# Fitting a minibinder to a ribonuclease P protein

How can a small protein grip a surface that is both crowded with positive charge and, in places, oily? Arginines and lysines invite acidic partners, but a salt bridge must pay for the water it displaces, while exposed hydrophobic side chains call for a close fit. That was the problem posed by our target, the protein component of ribonuclease P from Planctomycetota.

The target sequence: MGSLSLIPPLRRWKEALLSDHRFPRSSRICRKSDFQVVFEHGVRCSTRHLRAVVHEAGRDESRLGLAVSRKVGNAVVRNRLKRRLREIFRCEKGASPCHRDMILIPRPGCSDLDFQSLKLQVVELLSRSVSSKASR

The starting binder, 86 residues with four helices: QDYMSDEEKLDFVLENIDEMAEIFAKVFEENPELRERFYKYQDIFPPHGYDILDAMYDFLEDYKEDPSKAEKLVENFIASLEDLVQ

Predicted structure:
């Protein structure tokens, strides 16, 4: 507590983060175990600037996870890329034939794409027919 | 390999937020203009909670990788907040 008194906004943000941990209507993959299920059982696919792992979750909503390496850029670059990917996913997830959990893993150079070029690659991944139910 | 769940990010940030405050305090002593820019955002929580968590996590990870870049990392963190409110 002592060090946080040096920077009061960080103390207030700590308090708010404890309150916001509840994850109300997020279309995010939030739990470590959910990430692990997708990585272990999902189908891998890719475009030139994105890798993806996709798992049909049997849920009533599609969810997005992001794994953005420091190799992609600095914090400004990475956070902007994450926001763009989340917006594209939110608007375009209806292009998928079923609800799915998708982890997107940008490659170096992904952040240099303009918005439409990034959107086209995400839509390509969303439109692919990946069938985990074929094994069940 | 380079992924972290929201649960894990929160735990990591909460464990290291006192150190983050110390780093910011030292940088702001040398860079009062950065302090001024940062304090514009003292009231932007909570609508950006997940984005701020991501930014705090990225800051702490980058700092542990190279602590000598503290000033630039603080500036980059502030820039990411500025981008959130665009």

All the structures were computed, as was every verdict on whether binding rose, fell or held steady; nothing was measured. Each variant was made from the current lead, the best design up to that point, and swaps always refer to binder residues.

## The central helices and the basic face

Against the target, F38L+D54E+N76K was predicted to perform worse than the starting design. The binder's F38 had rested on target I7, P9 and W13, its D54 had formed salt bridges with target R28 and R86, and its N76 had only grazed target V76. The variant could not be placed reliably on the target, so its contacts were unknown and no single swap could be blamed.

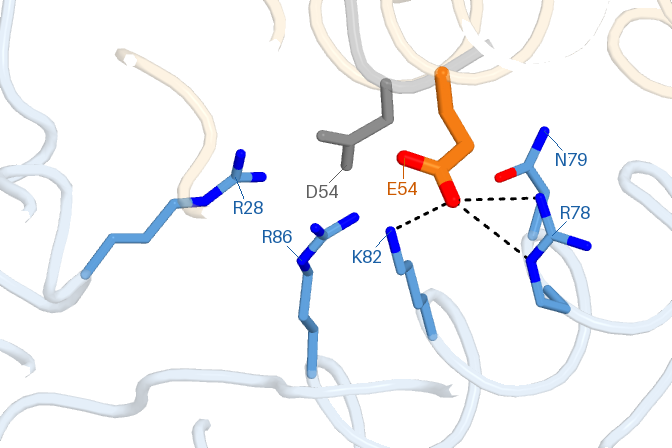
D54E near target R28, R78, N79, K82 and R86, with the old side chain in gray, the new one in orange and target residues in blue. Throughout, dashed lines are the polar contacts of just the one model drawn; the discussion ignores those that don't recur across predictions.

The I52V variant, also built from the starting design, was modelled as neither stronger nor weaker. Valine, a carbon shorter, still packed on target W13, and the binder's I44 and M56 joined it there, perhaps making up the difference. The lead kept isoleucine.

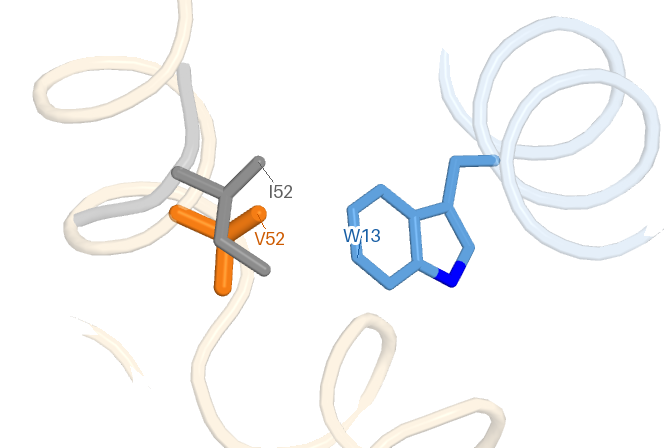
I52V beside target W13.

For G49K+D58S+N76Q, the predicted binding outlook was positive, and this became the current lead. Where glycine had made no steady contact, K49 formed a salt bridge with target D20, hydrogen-bonded to the backbone of D20 and R22, and lay against L17. Binder S58 exchanged the aspartate's salt bridges to target R78 and K82 for a hydrogen bond to N79, while binder Q76 settled on target N74 and V76. The credit could not be divided, but the design had improved while giving up salt bridges.

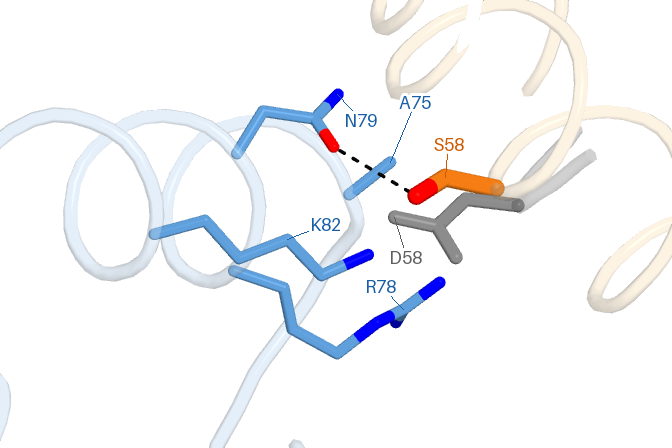
D58S among target A75, R78, N79 and K82.

Once D83E was made, the modelled interaction weakened. The aspartate had paired with target R83; the longer glutamate kept that bridge and reached R80 too. The contacts did not explain the loss, although a more flexible side chain may cost more to hold still.

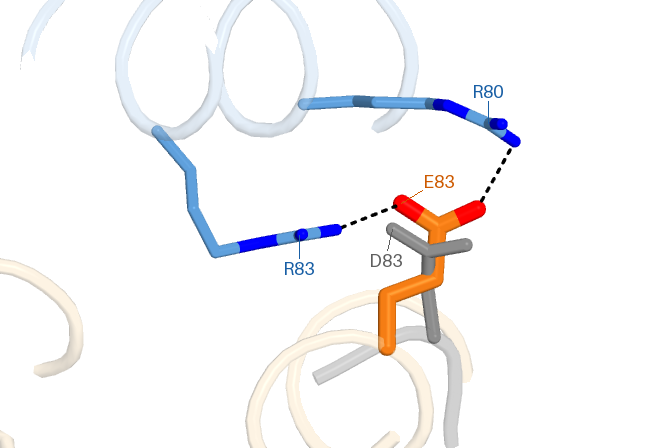
D83E with target R80 and R83.

S5H+Y50T+S58P fell far below the current lead in predicted binding. Binder H5 touched target R31, K32 and F35, as serine had. Binder T50 kept target F23 but exchanged P24 for R28, and binder P58 lay on target A75 without the hydrogen bond to N79. Proline lacks a backbone NH and may have strained helix 3, though it was not tested alone here.

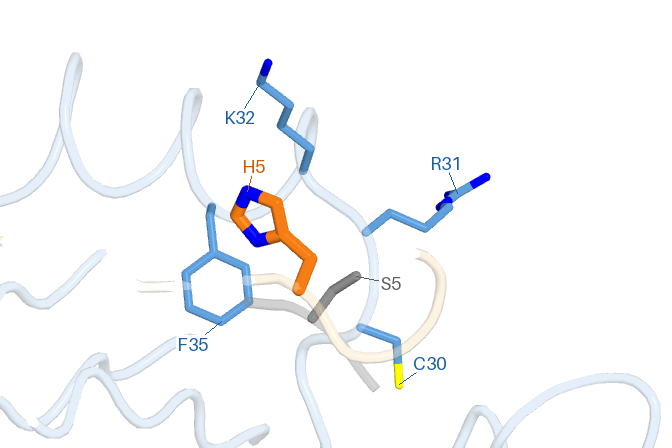
S5H near target C30, R31, K32 and F35.

The modelled complex suggested that K49R+S58D loosened binding. Arginine kept the charge at binder position 49 but only brushed target L17, D20 and F23, losing lysine's salt bridge and backbone hydrogen bonds. Binder D58 regained its bridges to target R78 and K82 in place of the bond to N79. Those bridges apparently could not make up for what was lost.

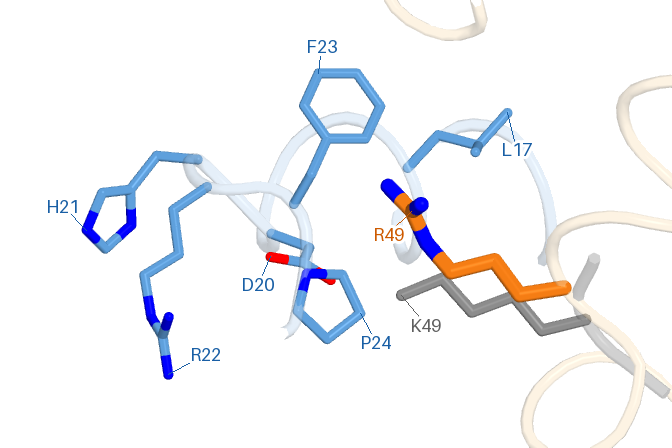
K49R beside target L17, D20, R22 and F23.

## The start of helix 1 and the surrounding contacts

D6E+L84I was predicted to perform better against the target, and both swaps were carried forward. Binder E6 kept the backbone hydrogen bond to target C30 and now formed a salt bridge with R86, where aspartate had paired with R28. Nearby, binder S5 gained a hydrogen bond to the backbone of target K32. Binder I84 packed on target R83 just as leucine had. Glutamate's longer reach was a plausible cause, but the swaps were never separated.

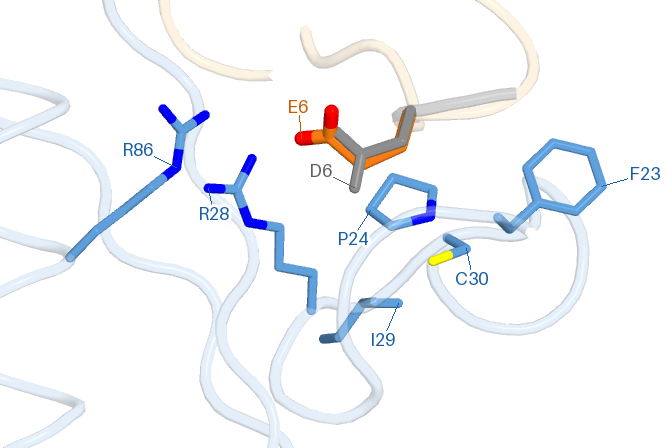
D6E among target F23, R28, C30 and R86.

Built from that new lead, E7L+F38I+S80L was computed to be a much weaker binder. Binder L7 preserved the contacts with target F23 and C30. Binder I38, however, held only target P9, letting go of I7 and W13, and binder L80 traded serine's hydrogen bond to target N79 for packing on V76. Losing either the ring's broad coverage or the polar bond could have mattered.

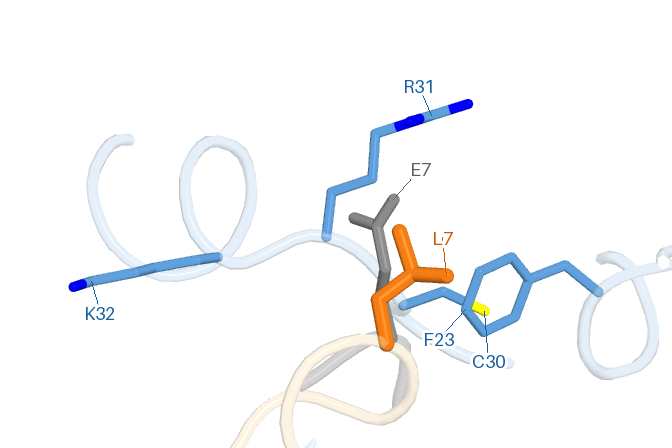
E7L near target F23, C30, R31 and K32.

The computed outlook for E7D+D51H+D54Y was strongly negative. In the lead, binder E7 had met target F23 and C30, binder D51 had leaned on target R83, and binder D54 had packed on target K82 and paired with R86. Removing two acids from this basic face may have hurt, but with no trustworthy pose for the variant, that remained a guess.

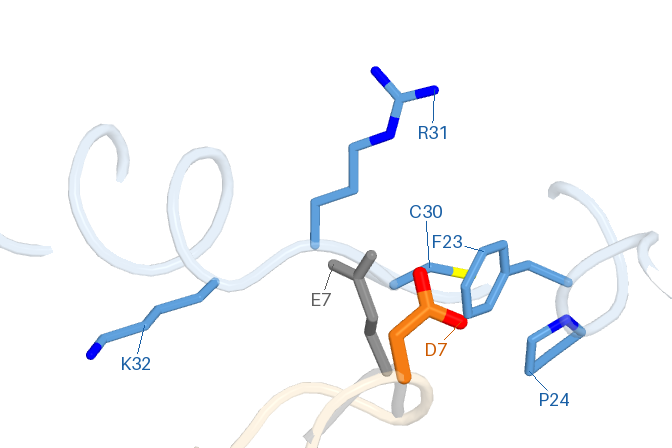
E7D, with the variant laid onto the earlier design's pose, near target F23, C30, R31 and K32.

With Y39M alone, the predicted interaction was badly undermined. Tyrosine had packed on target P9, and methionine touched both P8 and P9, so the contacts offered little explanation. Aromatic rings sit well against proline, and this one may also have supported the binder's own fold.

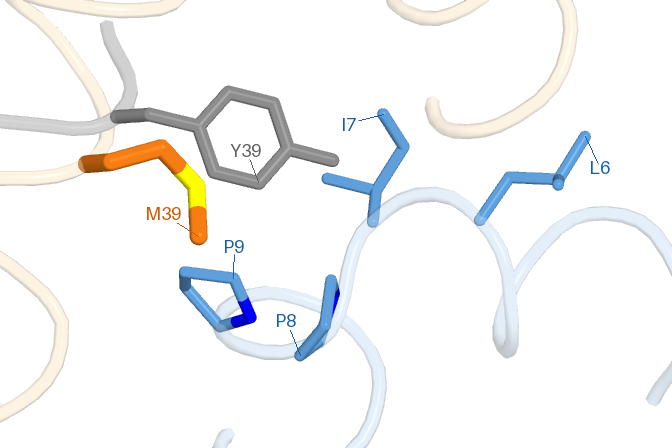
Y39M near target L6, I7, P8 and P9.

S58E+D83E underperformed the current lead by a wide predicted margin. Binder E58 formed salt bridges with target R70, R78 and K82, giving up serine's packing on A75 and hydrogen bond to N79. Binder E83 still paired with target R83 but only packed on R80. D83E had already fared poorly alone, so position 58 could not take all the blame. Still, extra salt bridges had again failed to deliver a gain.

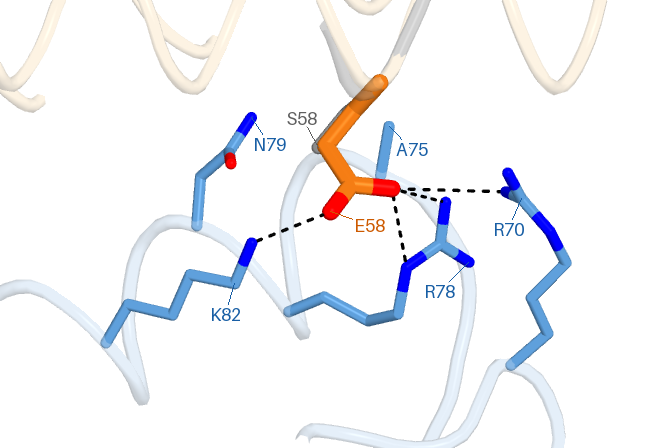
S58E among target R70, A75, R78, N79 and K82.

Modelling indicated that Y50R loosened the hold on the target. Tyrosine had packed on target P24 and R28, whereas arginine brought its positive charge close to R28 and R86. Repulsion and the lost ring were both reasonable explanations.

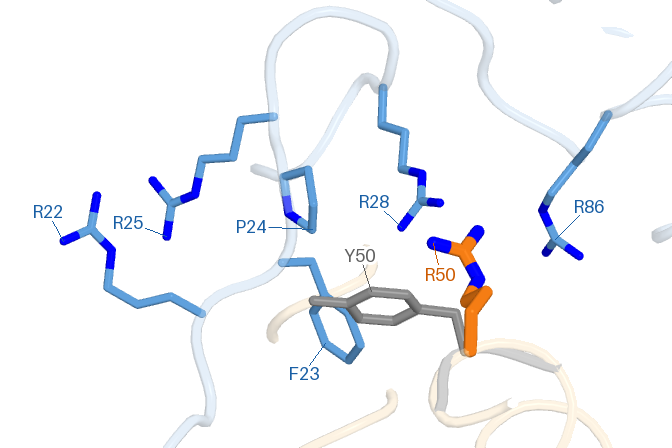
Y50R near target F23, P24, R28 and R86.

## The target's N-terminal segment and the approach to helix 3

A21R was predicted to outperform the current lead, and it took over that role. Alanine had touched target L4 and I7. Arginine stretched along L6, L10 and R11 and hydrogen-bonded to the target backbone at S3 and L6. It also sat near the positive charges of target R11 and K14, but the packing and backbone bonds seemed to outweigh that repulsion. Binder D18 and A25 gained contacts as well, with target K14 and I7 respectively.

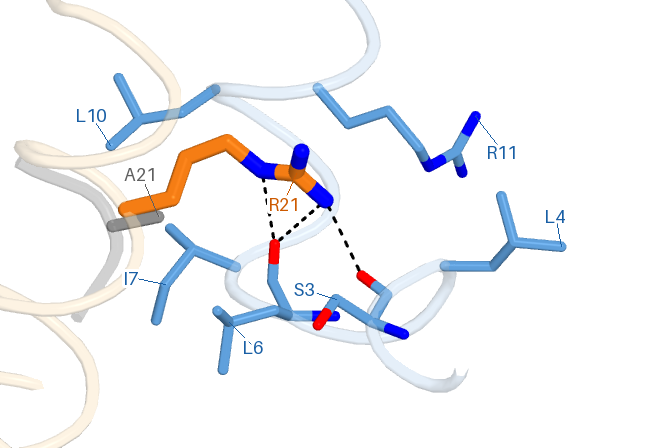
A21R among target S3, L4, L6, I7, L10 and R11.

The R21E variant, made from this lead, was the weaker binder by prediction. Glutamate formed a salt bridge with target R11, bonded to its backbone and still packed on L10, but lost the hold on S3 and L6. Here, securing the target's backbone near its N-terminus appeared to be worth more than matching charge.

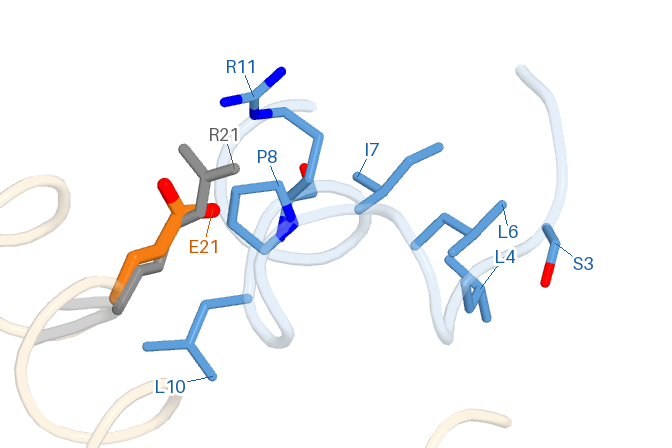
R21E near target S3, L6, L10 and R11.

For P47E, the modelled outlook was negative. Neither residue made steady contact with the target, so the interface gave no explanation. Proline may have helped shape the binder's loop leading into helix 3.

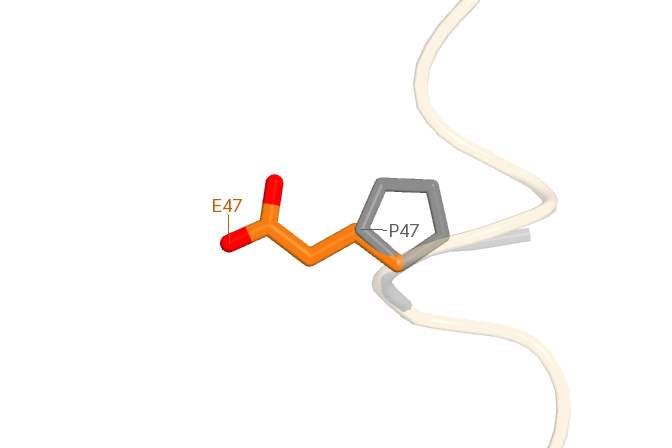
P47E, with no target residue close enough to be drawn.

After D51P, the computed interaction was greatly weakened. Proline packed on target R83 as aspartate had, while the binder's distant E22 and A25 slipped off target L6. The swap removed a negative charge near the basic face and constrained the backbone of helix 3, and either could have been responsible.

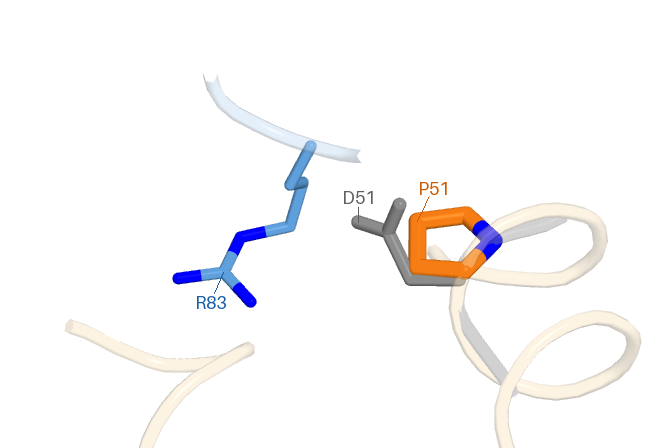
D51P beside target R83.

## The flanks of the interface

E6Y+E7V stood far behind the current lead in the predictions. Both binder positions kept their backbone hydrogen bonds to target C30. Binder Y6 found target D20 and P24 but lost the salt bridges to R28 and R86, and binder V7 lost contact with target R31. The backbone pairing alone was apparently not enough without the acidic side chains.

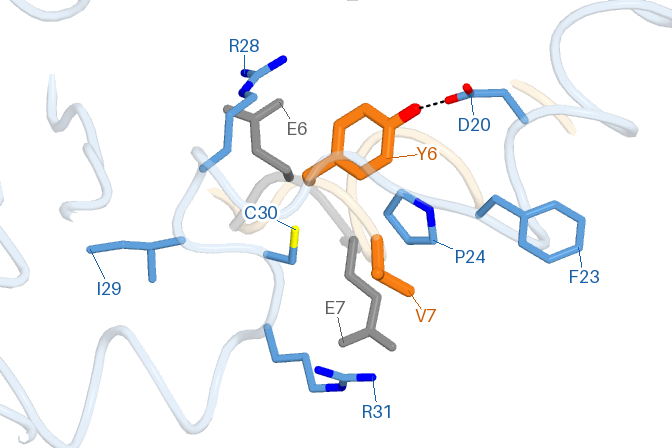
E6Y and E7V near target D20, P24, R28, C30 and R31.

The model suggested that R21E+Y41F+Q42D loosened binding considerably. Binder E21 now engaged only target S5, abandoning arginine's contacts. Binder F41 skimmed target W13 as tyrosine had, and binder D42 stayed on target P9 while turning a hydrogen bond with R12 into a salt bridge. The drop exceeded that for R21E alone, hinting that one or both of the other swaps added a cost.

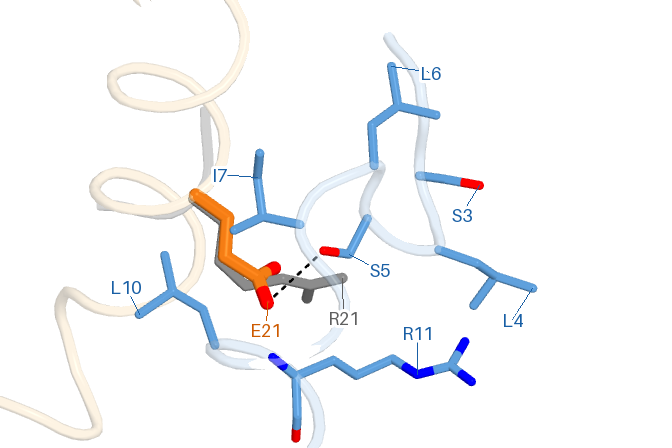
R21E near target S3, S5, L6, L10 and R11.

Against the target, F38W+F45Y+I52V was expected to perform worse than the current lead. Binder F38 had covered target I7, P9, L10 and W13, but tryptophan touched only P8. Binder F45 had covered target W13, A16 and L17, but tyrosine merely grazed R12. Binder V52 stayed on target W13. Since I52V had been neutral in an earlier design, suspicion fell on the larger, more polar rings.

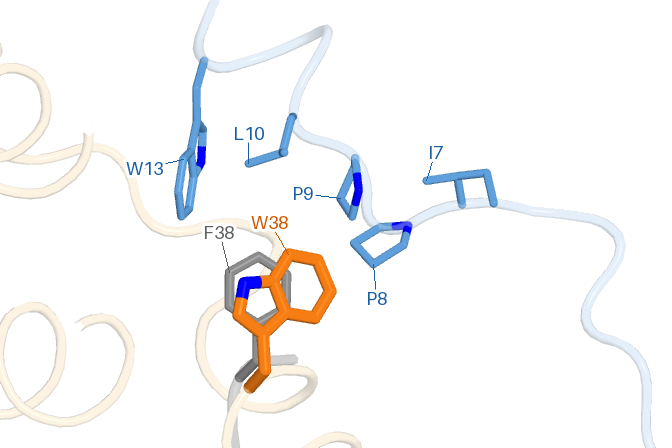
F38W near target I7, P8, P9, L10 and W13.

## What this target wants

The best design overall was the lead that emerged with A21R, carrying D6E+A21R+G49K+D58S+N76Q+L84I. Its predicted binding was far better than that of the starting design, and its interface was modelled with confidence.

Its sequence: QDYMSEEEKLDFVLENIDEMREIFAKVFEENPELRERFYKYQDIFPPHKYDILDAMYSFLEDYKEDPSKAEKLVEQFIASLEDIVQ

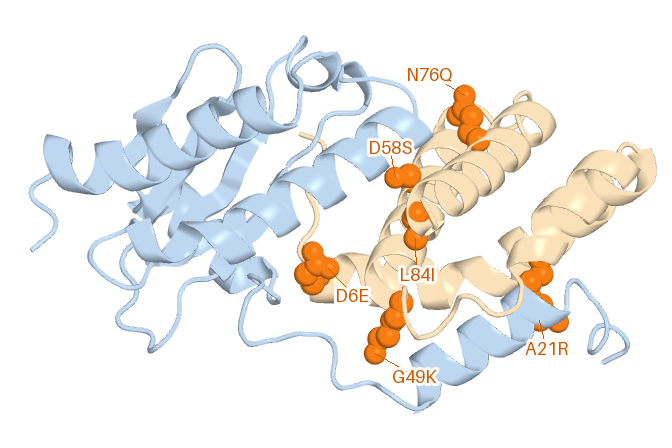
The whole final complex, with the target in pale blue, the binder in pale orange and side chains that differ from the start as orange spheres.

The predictions favored hydrophobic cover for the target's I7, P9, L10, W13 and L17. On the binder, that meant phenylalanine at 38 and 45, tyrosine at 39, and isoleucine or valine at 52. Binder Y50 covered a second patch at target F23, P24 and R28.

Around these patches, they favored polar side chains with the right reach. Binder R21 held the target backbone at S3 and L6, and binder K49 met target D20. Binder E6 and D54 faced target R86, binder E7 paired with the backbone of target C30, and binder D83 met target R80 and R83. A small, neutral serine at binder position 58 bonded to target N79, with binder Q76 on target N74 and V76. Several of these preferences rested on combined swaps, so they were less certain than those at 21, 39, 50 and 83.

The predictions argued against putting proline into helix 3, removing it from position 47, replacing the aromatic rings that packed on the target, or placing a positive charge at binder position 50. They also gave no support to adding acids wherever the target was basic: close packing and well-placed hydrogen bonds repeatedly fared better than extra salt bridges.